The target is large ribosomal subunit protein uL23, from Spirochaetota.

Target sequence: MKLEYHNIIYKPAFNEKSTNLQGQNKYTFYIHQDANKKMVAEAVSNLFNVKVINVNIVNLPRKAKQRDRFHPGFTNFRKKAIVTIAKGQQIKELIVE

Starting antibody Fv, numbered sequentially along each chain: VH: EVKLHQSGAELVNPGASVKISCKAPGYIFIYMTMEWVKQRPGHGLEWIGEIIPALGKPNYNEKFKDKATFTADTSSNTAYMQLSSLTSDDSAVYYCAKRIGNYWGQGTTVTVSS VL: DIELTQSPSSMYASLGERVTITCKASQDIYANLNWFQQKPGKSPKTLIYHADDLMDGVPSRFSGSGSGQDYSLIISSLEFEDMGIYYCLQSSKTPYTFGGGTKLELK

In silico complex, binder last:
Amino acid sequence: MKLEYHNIIYKPAFNEKSTNLQGQNKYTFYIHQDANKKMVAEAVSNLFNVKVINVNIVNLPRKAKQRDRFHPGFTNFRKKAIVTIAKGQQIKELIVE
Amino acid sequence: EVKLHQSGAELVNPGASVKISCKAPGYIFIYMTMEWVKQRPGHGLEWIGEIIPALGKPNYNEKFKDKATFTADTSSNTAYMQLSSLTSDDSAVYYCAKRIGNYWGQGTTVTVSS
Amino acid sequence: DIELTQSPSSMYASLGERVTITCKASQDIYANLNWFQQKPGKSPKTLIYHADDLMDGVPSRFSGSGSGQDYSLIISSLEFEDMGIYYCLQSSKTPYTFGGGTKLELK
Repeated sequence: MKLEYHNIIYKPAFNEKSTNLQGQNKYTFYIHQDANKKMVAEAVSNLFNVKVINVNIVNLPRKAKQRDRFHPGFTNFRKKAIVTIAKGQQIKELIVE
Repeated sequence: EVKLHQSGAELVNPGASVKISCKAPGYIFIYMTMEWVKQRPGHGLEWIGEIIPALGKPNYNEKFKDKATFTADTSSNTAYMQLSSLTSDDSAVYYCAKRIGNYWGQGTTVTVSS
Repeated sequence: DIELTQSPSSMYASLGERVTITCKASQDIYANLNWFQQKPGKSPKTLIYHADDLMDGVPSRFSGSGSGQDYSLIISSLEFEDMGIYYCLQSSKTPYTFGGGTKLELK
């Protein structure tokens, strides 16, 4: 099944680990559970106009069952991807300064 | 493929205000820059300015700073541009676009009656 | 503001012809140049970003080149659906600015 790019990449991860990775041209995203490396690479490349060098996918631990389904601003994310982009490029919208 | 959805055409009186909406699908678009562009026959395309919706931080072209106001509602993935003190020179097609025109809205025609 | 001078302002070309449209910036824009196609009654469609990077879904007959102040959009073999108006846009420095457009018509 082909997913649209905005359905493959949900949102960036903003935490200390993901912020530190930005110094290595690495950006972390929560992604669709059925997304693979190729899908993520294409989506990030097209959404942000960057050249993706590498993608590492991380499966997230299952959260405690469903009492969070009405929690504001949350989906139950199952996967994230760590995306490496070409040296000399950056995703300016996600740079914390 | 990805389409930004803009609010419908507006026919308005001089001196009035209008608010154009631009809805983007998916969570990721609130973290991407939203651009606003004016197109008028004989005047080509003009960049009005931009906003990063998650930050609520607008950046206006000086030409439009007293004309346009950008806001965003991150809960609905919708950005807004308000045009104030409308004159016939404001009659145009207005576009929203993501990340400097990678994705365009369908356009919103504003017609200011004479 | 950075001025973009787009040439020609209009042109006629035959099917299969190689078409070149140029865009000259008033200062170095470091390859932050984008090309758009617009057909009558439609919103613009991005063809090229970063001077030479082809947008997904754009036919390979389109290409971009250039650096510094001088940039070109090339259609290697003109197709009927390529008629319309082409714009360049610099995204190096705000306010972002557009070229005046090039109307491409079938000969």

Every structure and binding outcome here is computed, not measured.

## Heavy 30 and 55

Gain, loss or no change from heavy I30L/L55Y? A predicted gain. Heavy Leu55, in CDR-H2, has no steady contact with the target, whereas tyrosine hydrogen-bonds to the backbone of target Glu93 and rests against Val96. Position 30 stays out of contact either way. The longer reach and polar tip of tyrosine probably explain the gain, though neither replacement is tested alone. Both carry forward, making this design the parent.

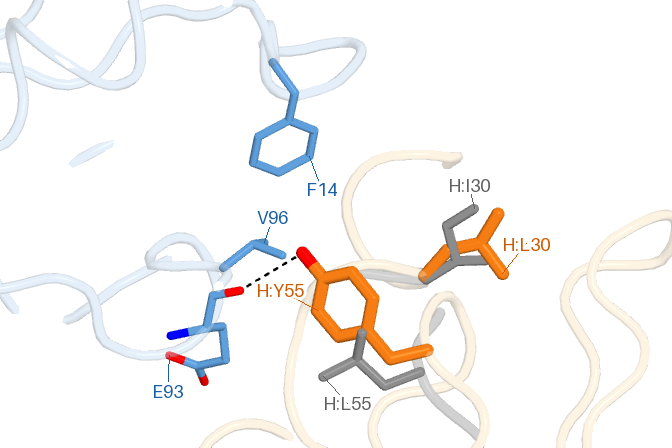
Heavy I30L/L55Y near target Phe14, Glu93 and Val96, with old side chains gray, new ones orange and target residues blue. Dashes in these pictures mark polar contacts in a single prediction; a bond that most other predictions lack is treated as absent in the text.

## Heavy 100 and 101

What verdict would you give heavy I100P/G101K? Strongly unfavourable: the prediction finds no reliable placement for the antibody. Neither original CDR-H3 residue holds the target, so lost contacts cannot explain this. Adding proline and removing glycine both restrict the backbone, which may displace the flanking heavy Arg99 and Asn102. The parent stays.

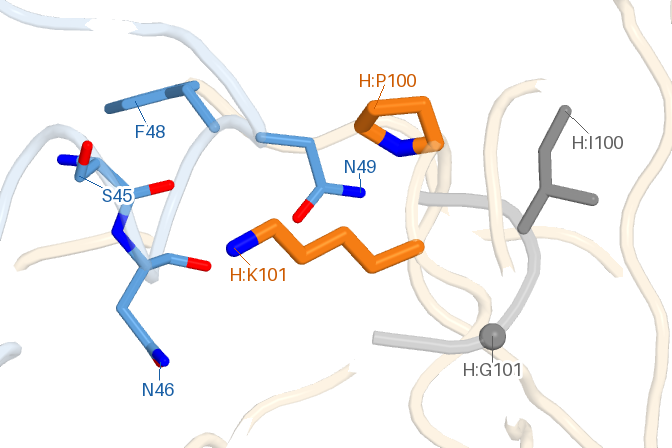
Heavy I100P/G101K overlaid on the parent's pose, near target Asn46, Phe48 and Asn49.

## Heavy 31 and 32

What does heavy Y31F/M32Y do to binding? It is predicted to weaken it sharply, leaving no dependable complex. In the parent's CDR-H1, Tyr31 lies against target Pro12 and Phe14, and Met32 against target Leu47 and Phe48. One replacement removes a hydroxyl, and the other puts a broad ring where a flexible chain fitted. Either could be responsible, and neither is kept.

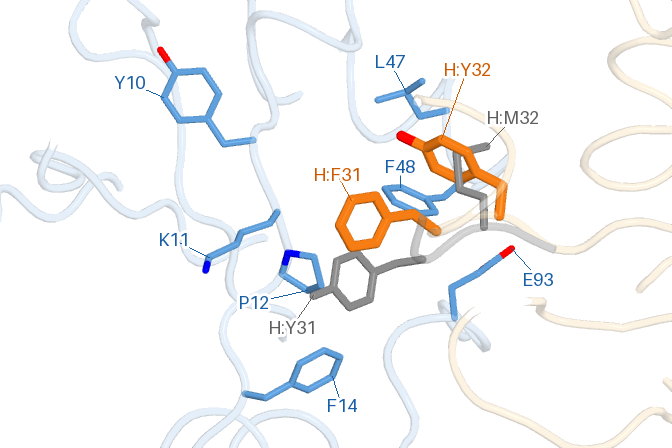
Heavy Y31F/M32Y beside target Pro12, Phe14, Leu47 and Phe48.

## Heavy 103, light 49 and 56

Heavy Y103R with light Y49R/D56Y: keep or toss? Toss; predicted binding is far worse. Light Arg49 hydrogen-bonds to target Ser45, Asn46 and Asn49, where tyrosine simply leaned on Asn49. But heavy 103 loses its contact with target Leu47, and light 56 its faint touch on target Tyr5 and Asn46. The new hydrogen bonds apparently cannot make up for what is lost.

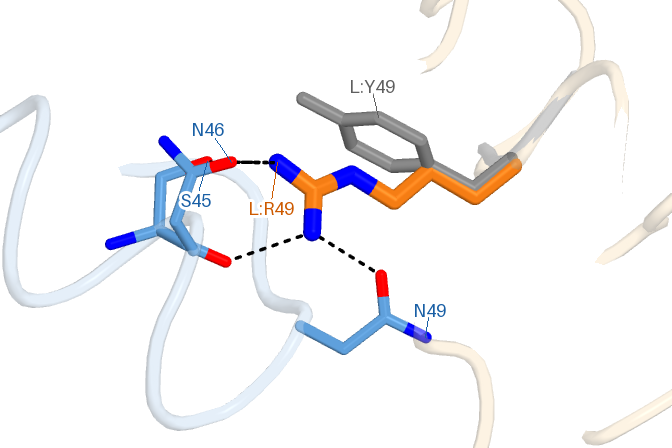
Light Y49R with target Ser45, Asn46 and Asn49, the parent overlaid on the new pose.

## Heavy 31 and light 56

Is heavy Y31T with light D56N a better binder, a worse one or equivalent? Much worse in the prediction, with no trustworthy pose. Threonine is probably too short to cover target Pro12 and Phe14 as heavy Tyr31 does. Light Asp56 only grazes the target, although the loss of its charge could also matter. The parent is unchanged.

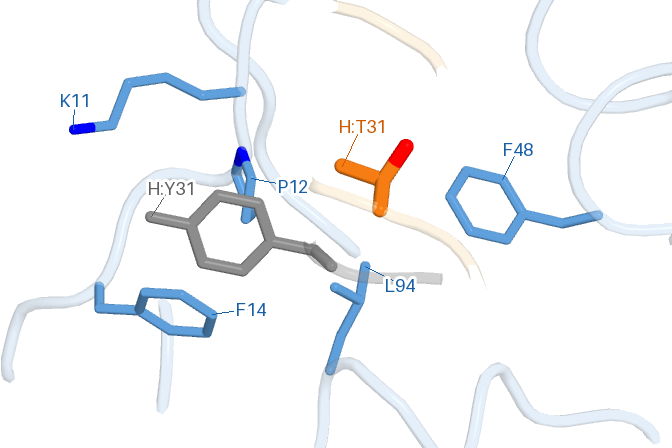
Heavy Y31T overlaid on the parent's pose, near target Pro12, Phe14 and Leu94.

## Heavy 55 and 99, light 55

Does heavy Y55V/R99K with light M55H leave binding intact? No, predicted binding falls steeply and the placement becomes uncertain. Valine lacks the hydroxyl and reach that heavy Tyr55 offers target Glu93. Heavy Arg99 forms a salt bridge with Glu93 and a hydrogen bond to the backbone of target Phe48, and lysine preserves its charge. Light Met55 merely brushes target Asn49. The blame cannot be divided, and the set is dropped.

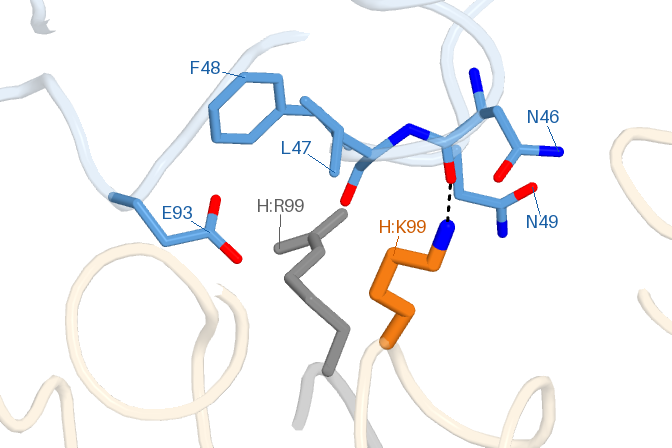
Heavy R99K near target Phe48, Asn49 and Glu93.

## Heavy 28 and 102

Gain, loss or no change from heavy I28D/N102G? A large predicted loss, with no settled pose. Heavy Ile28 nestles among target His6, Ile9, Lys11, Phe29, Leu47 and Phe48, while its backbone hydrogen-bonds to that of target Tyr10. Burying a charge in this largely oily pocket is likely to be costly. Glycine also removes the amide side chain of heavy Asn102, which bonds to target Asn49 and the Asn46 backbone. The parent stands.

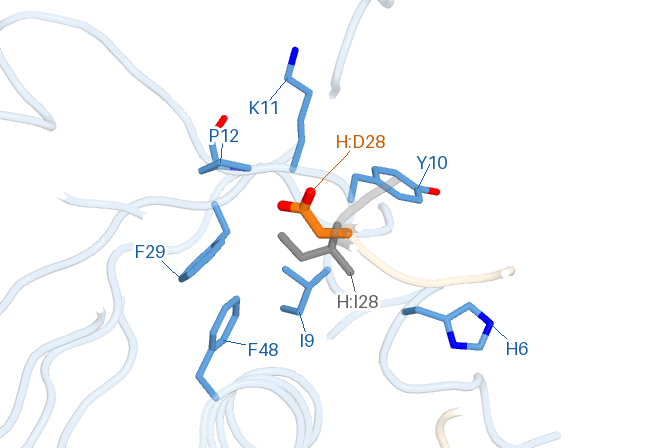
Heavy I28D overlaid on the parent's pose, among target His6, Ile9, Tyr10, Phe29 and Phe48.

## Heavy 28, 34 and 55

How would you judge heavy I28N/M34R/Y55K? Very unfavourable; predicted binding drops a long way. Asn28 finds the backbone of target Ile9 but gives up isoleucine's packing and the bond to target Tyr10. Lys55 bonds to the backbones of target Lys92 and Ile95 instead of Glu93. Position 34 makes no steady contact, though arginine there might disturb the antibody's own core. Losing the pocket contacts is a plausible main cause, and nothing carries forward.

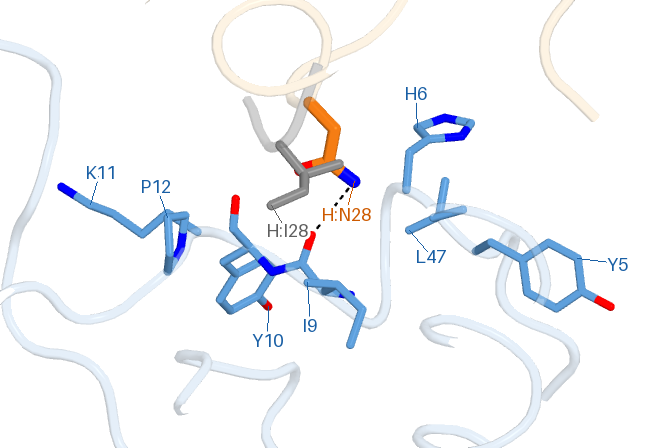
Heavy I28N beside target His6, Ile9, Tyr10 and Leu47.

## Heavy 28 and 32

What does heavy I28F/M32Y do to binding? It greatly weakens it in the model, and the antibody shifts. Heavy Phe28 only skims target Leu47, suggesting that the ring does not fit isoleucine's pocket. Tyr32 still meets target Leu47 and Phe48. Heavy Tyr27 picks up target His6 and heavy Glu50 pairs with target Lys92, but heavy Pro25 and Phe29 leave His6, and heavy Tyr31 leaves target Phe14. The parent remains.

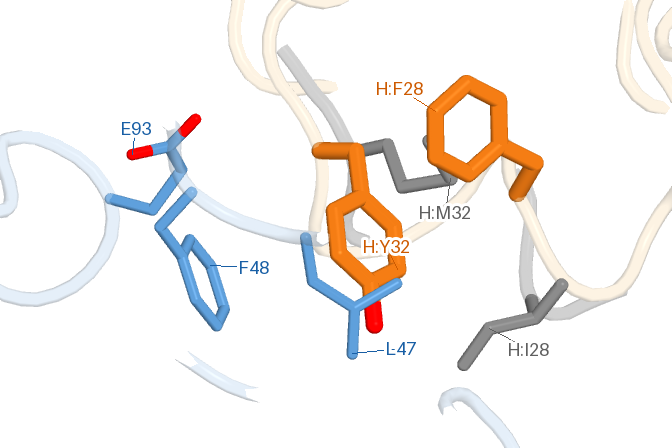
Heavy I28F/M32Y with target Leu47, Phe48 and Glu93, the parent overlaid on the new pose.

## Heavy 32 and 99, light 30

Heavy M32I/R99K with light Y30G: keep or toss? Keep; predicted binding improves. Ile32 covers target Leu47 and Phe48 as methionine did, perhaps benefiting from its stiffer, branched shape. Lys99 loses the bond to the Phe48 backbone but retains the salt bridge with target Glu93, still lies against Phe48, and adds contact with target Asn49. Light 30 is out of contact before and after.

No single replacement can take the credit, but lysine is evidently acceptable at heavy 99, despite its earlier appearance in a poor combination. This design becomes the parent.

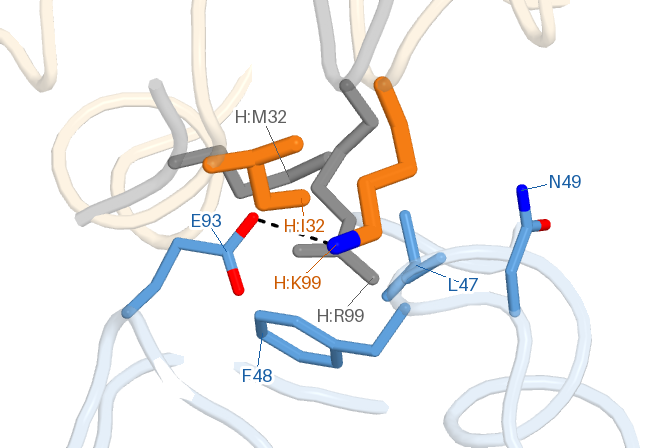
Heavy M32I/R99K against target Leu47, Phe48, Asn49 and Glu93.

## Heavy 26, 28 and 31

Is heavy G26A/I28T/Y31Q better, worse or equivalent? Far worse by prediction, with no convincing complex. Threonine keeps the branching of Ile28 but is smaller and more polar. Glutamine removes the ring of Tyr31, which in this parent meets target Leu94 as well as Pro12 and Phe14. Gly26 only brushes target His6, so weakening the two hydrophobic anchors seems the likelier cause. The design is set aside.

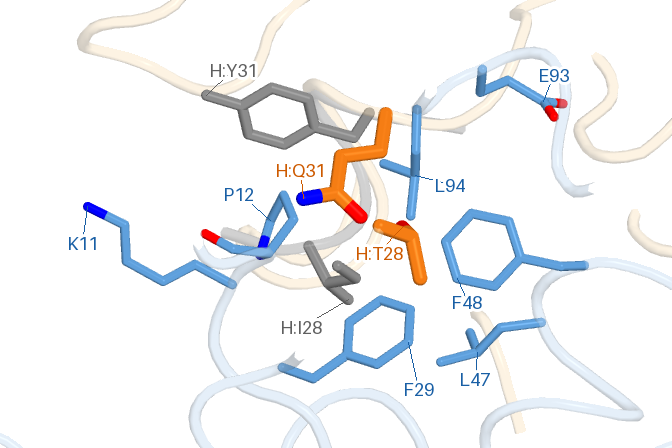
Heavy I28T/Y31Q overlaid on the parent's pose, near target Pro12, Phe29, Phe48 and Leu94.

## Heavy 27 and 28

Does heavy Y27L/I28M leave binding intact? No, it is predicted to impair it severely. Leu27 still lies along target Lys11. Met28 keeps the backbone bond to target Tyr10 and much of the pocket, trading His6 and Leu47 for packing against Tyr10 and Pro12. Such modest changes do not readily explain so large a drop, though isoleucine's exact shape or the ring at 27 may matter. The parent stays.

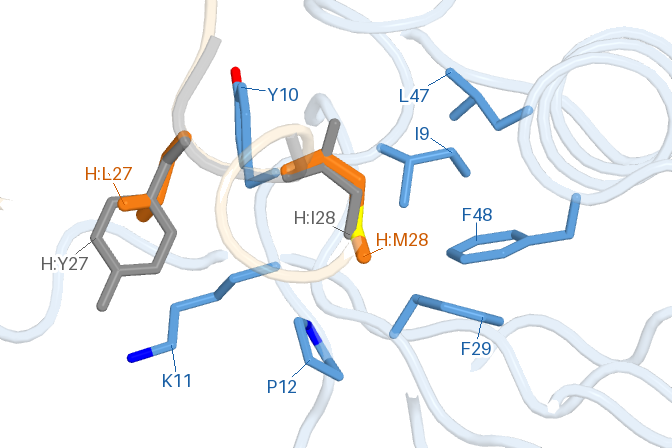
Heavy Y27L/I28M with target Ile9, Tyr10, Lys11, Pro12 and Phe48.

## Heavy 26 and 31, light 49

Gain, loss or no change from heavy G26D/Y31F with light Y49N? A steep predicted loss, with the pose unresolved. Aspartate may constrain CDR-H1 where glycine allowed freedom. Heavy 31 sheds its hydroxyl, and light 49 loses the ring that rests on target Asn49. Any of these could contribute, and none is retained.

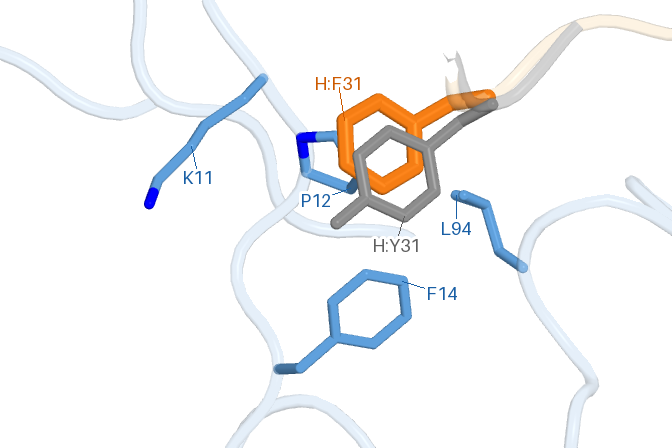
Heavy Y31F near target Lys11, Pro12, Phe14 and Leu94.

## Heavy 26 and 103, light 49

What is your verdict on heavy G26S/Y103I with light Y49F? Strongly unfavourable for predicted binding. Heavy Ser26 gains contact with target His6, including a bond to its backbone, and light Phe49 stays against target Asn49. Heavy Ile103, however, no longer meets target Leu47. That is the visible loss, although replacing glycine might also strain CDR-H1. The parent holds.

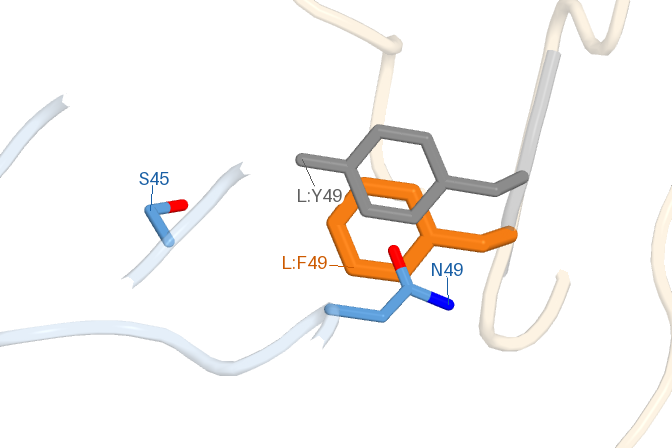
Light Y49F beside target Ser45 and Asn49.

## Heavy 27 and 102, light 49

What does heavy Y27D/N102S with light Y49E do to binding? It weakens it greatly in the prediction. Heavy Asp27 leaves target Lys11, despite their opposite charges, and just grazes Tyr10. Heavy Ser102, probably too short, loses the bonds to target Asn46 and Asn49, and light Glu49 scarcely reaches Asn49. Heavy Tyr103 also slips off target Leu47. These replacements are discarded.

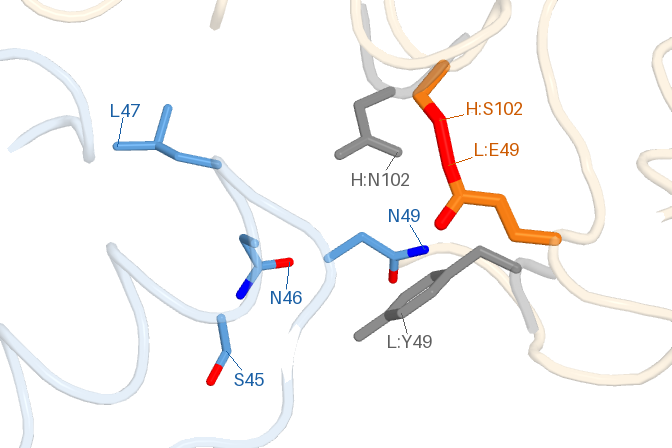
Heavy N102S and light Y49E near target Asn46, Leu47 and Asn49.

## Heavy 31, 55 and 102

Heavy Y31F/Y55K/N102D: keep or toss? Toss; predicted binding is much poorer and the antibody moves. Phe31 leaves target Pro12, Phe14 and Leu94 for Lys11, Leu47 and Phe48. Lys55 again switches from target Glu93 to the backbones of Lys92 and Ile95. Asp102 touches target Asn49 but loses the hydrogen bonds, plausibly because its carboxylate cannot donate them.

Heavy Thr33 and Glu50 gain target Lys92, while heavy Tyr27 moves from target Lys11 to His6, which heavy Pro25 and Ile28 release. The new arrangement seems a poor exchange.

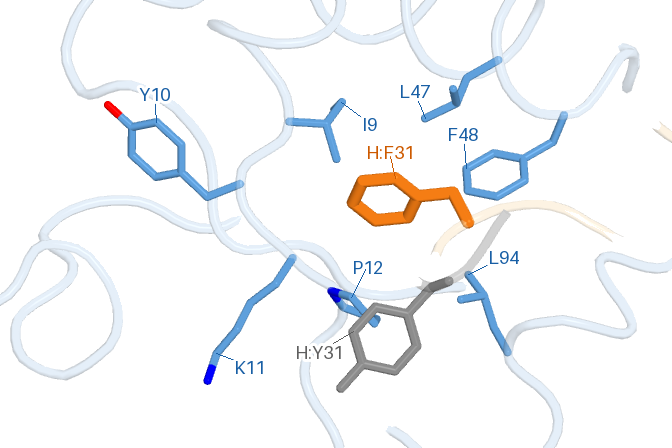
Heavy Y31F with target Lys11, Pro12, Leu47, Phe48 and Leu94.

## Heavy 57 and 103

Is heavy K57I/Y103K a better binder, a worse one or equivalent? Worse, according to the prediction. Position 57 has no steady contact in either form. Lys103 only brushes target Asn46 and, like arginine and isoleucine before it, gives up target Leu47. This suggests that tyrosine's broad ring suits that exposed leucine. The parent is kept.

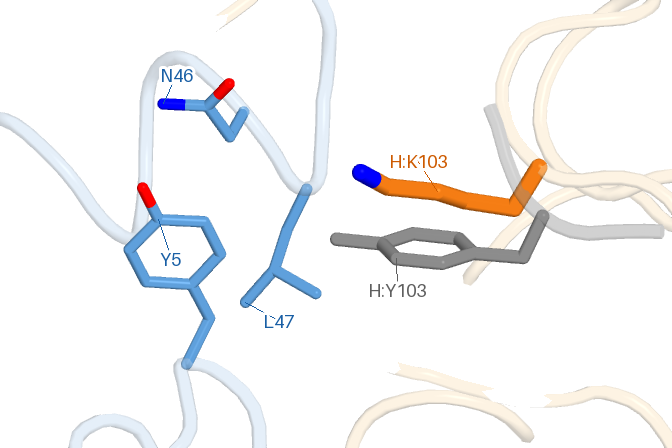
Heavy Y103K near target Tyr5, Asn46 and Leu47.

## Heavy 32 and 33

Does heavy I32V/T33V leave binding intact? No, predicted binding suffers badly. Val32, one carbon smaller, keeps target Phe48 but loses Leu47. Val33 touches target Glu93 but has no hydroxyl for threonine's hydrogen bond. Heavy Asn102 also loses its bond to target Asn49, and heavy Tyr103 its contact with Leu47, so these small replacements appear to loosen CDR-H3's hold too. Neither is adopted.

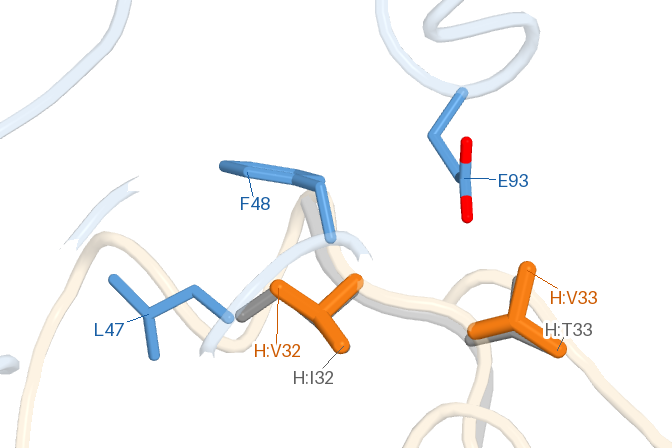
Heavy I32V/T33V with target Leu47, Phe48 and Glu93.

## What the predictions favor

The best design carries heavy I30L/M32I/L55Y/R99K and light Y30G. It is predicted to bind far better than the start, with moderate confidence in the modelled interface.

Its sequence: VH: EVKLHQSGAELVNPGASVKISCKAPGYIFLYITMEWVKQRPGHGLEWIGEIIPAYGKPNYNEKFKDKATFTADTSSNTAYMQLSSLTSDDSAVYYCAKKIGNYWGQGTTVTVSS VL: DIELTQSPSSMYASLGERVTITCKASQDIGANLNWFQQKPGKSPKTLIYHADDLMDGVPSRFSGSGSGQDYSLIISSLEFEDMGIYYCLQSSKTPYTFGGGTKLELK

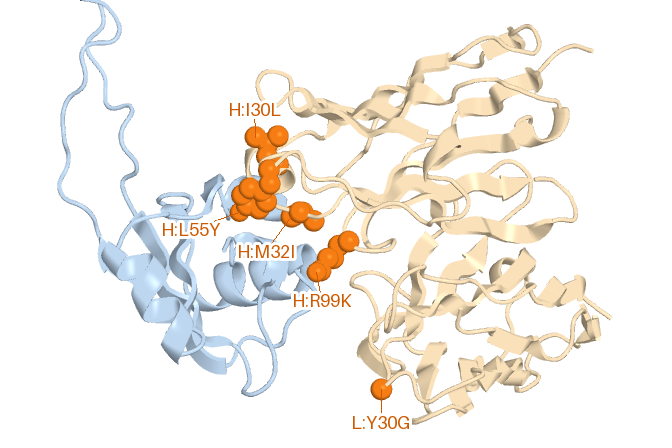
The final complex, with the target pale blue, the antibody pale orange and side chains that differ from the start as orange spheres.

The predictions favor a closely fitted, hydrophobic CDR-H1. Heavy Ile28 fills the pocket around target Ile9, Phe29 and Phe48 and pairs with the Tyr10 backbone. Heavy Tyr31 covers target Pro12, Phe14 and Leu94, while a medium-sized nonpolar residue at heavy 32 spans target Leu47 and Phe48. Heavy Phe29 and Tyr103 add aromatic cover for Leu47.

Around that core, target Glu93 is best met by a positive charge at heavy 99 and hydroxyls at heavy 33 and 55. Target Asn46 and Asn49 suit the amide of heavy Asn102, with the ring of light Tyr49 against Asn49.

Because replacements come in groups, the cautions are inferences. The models argue against polar, charged or reshaped side chains at heavy 28, losing tyrosine at heavy 31 or 103, enlarging or shrinking heavy 32 to tyrosine or valine, and replacing the heavy-chain glycines at 26 and 101. Above all, they disfavor trading well-fitted hydrophobic contacts for extra hydrogen bonds.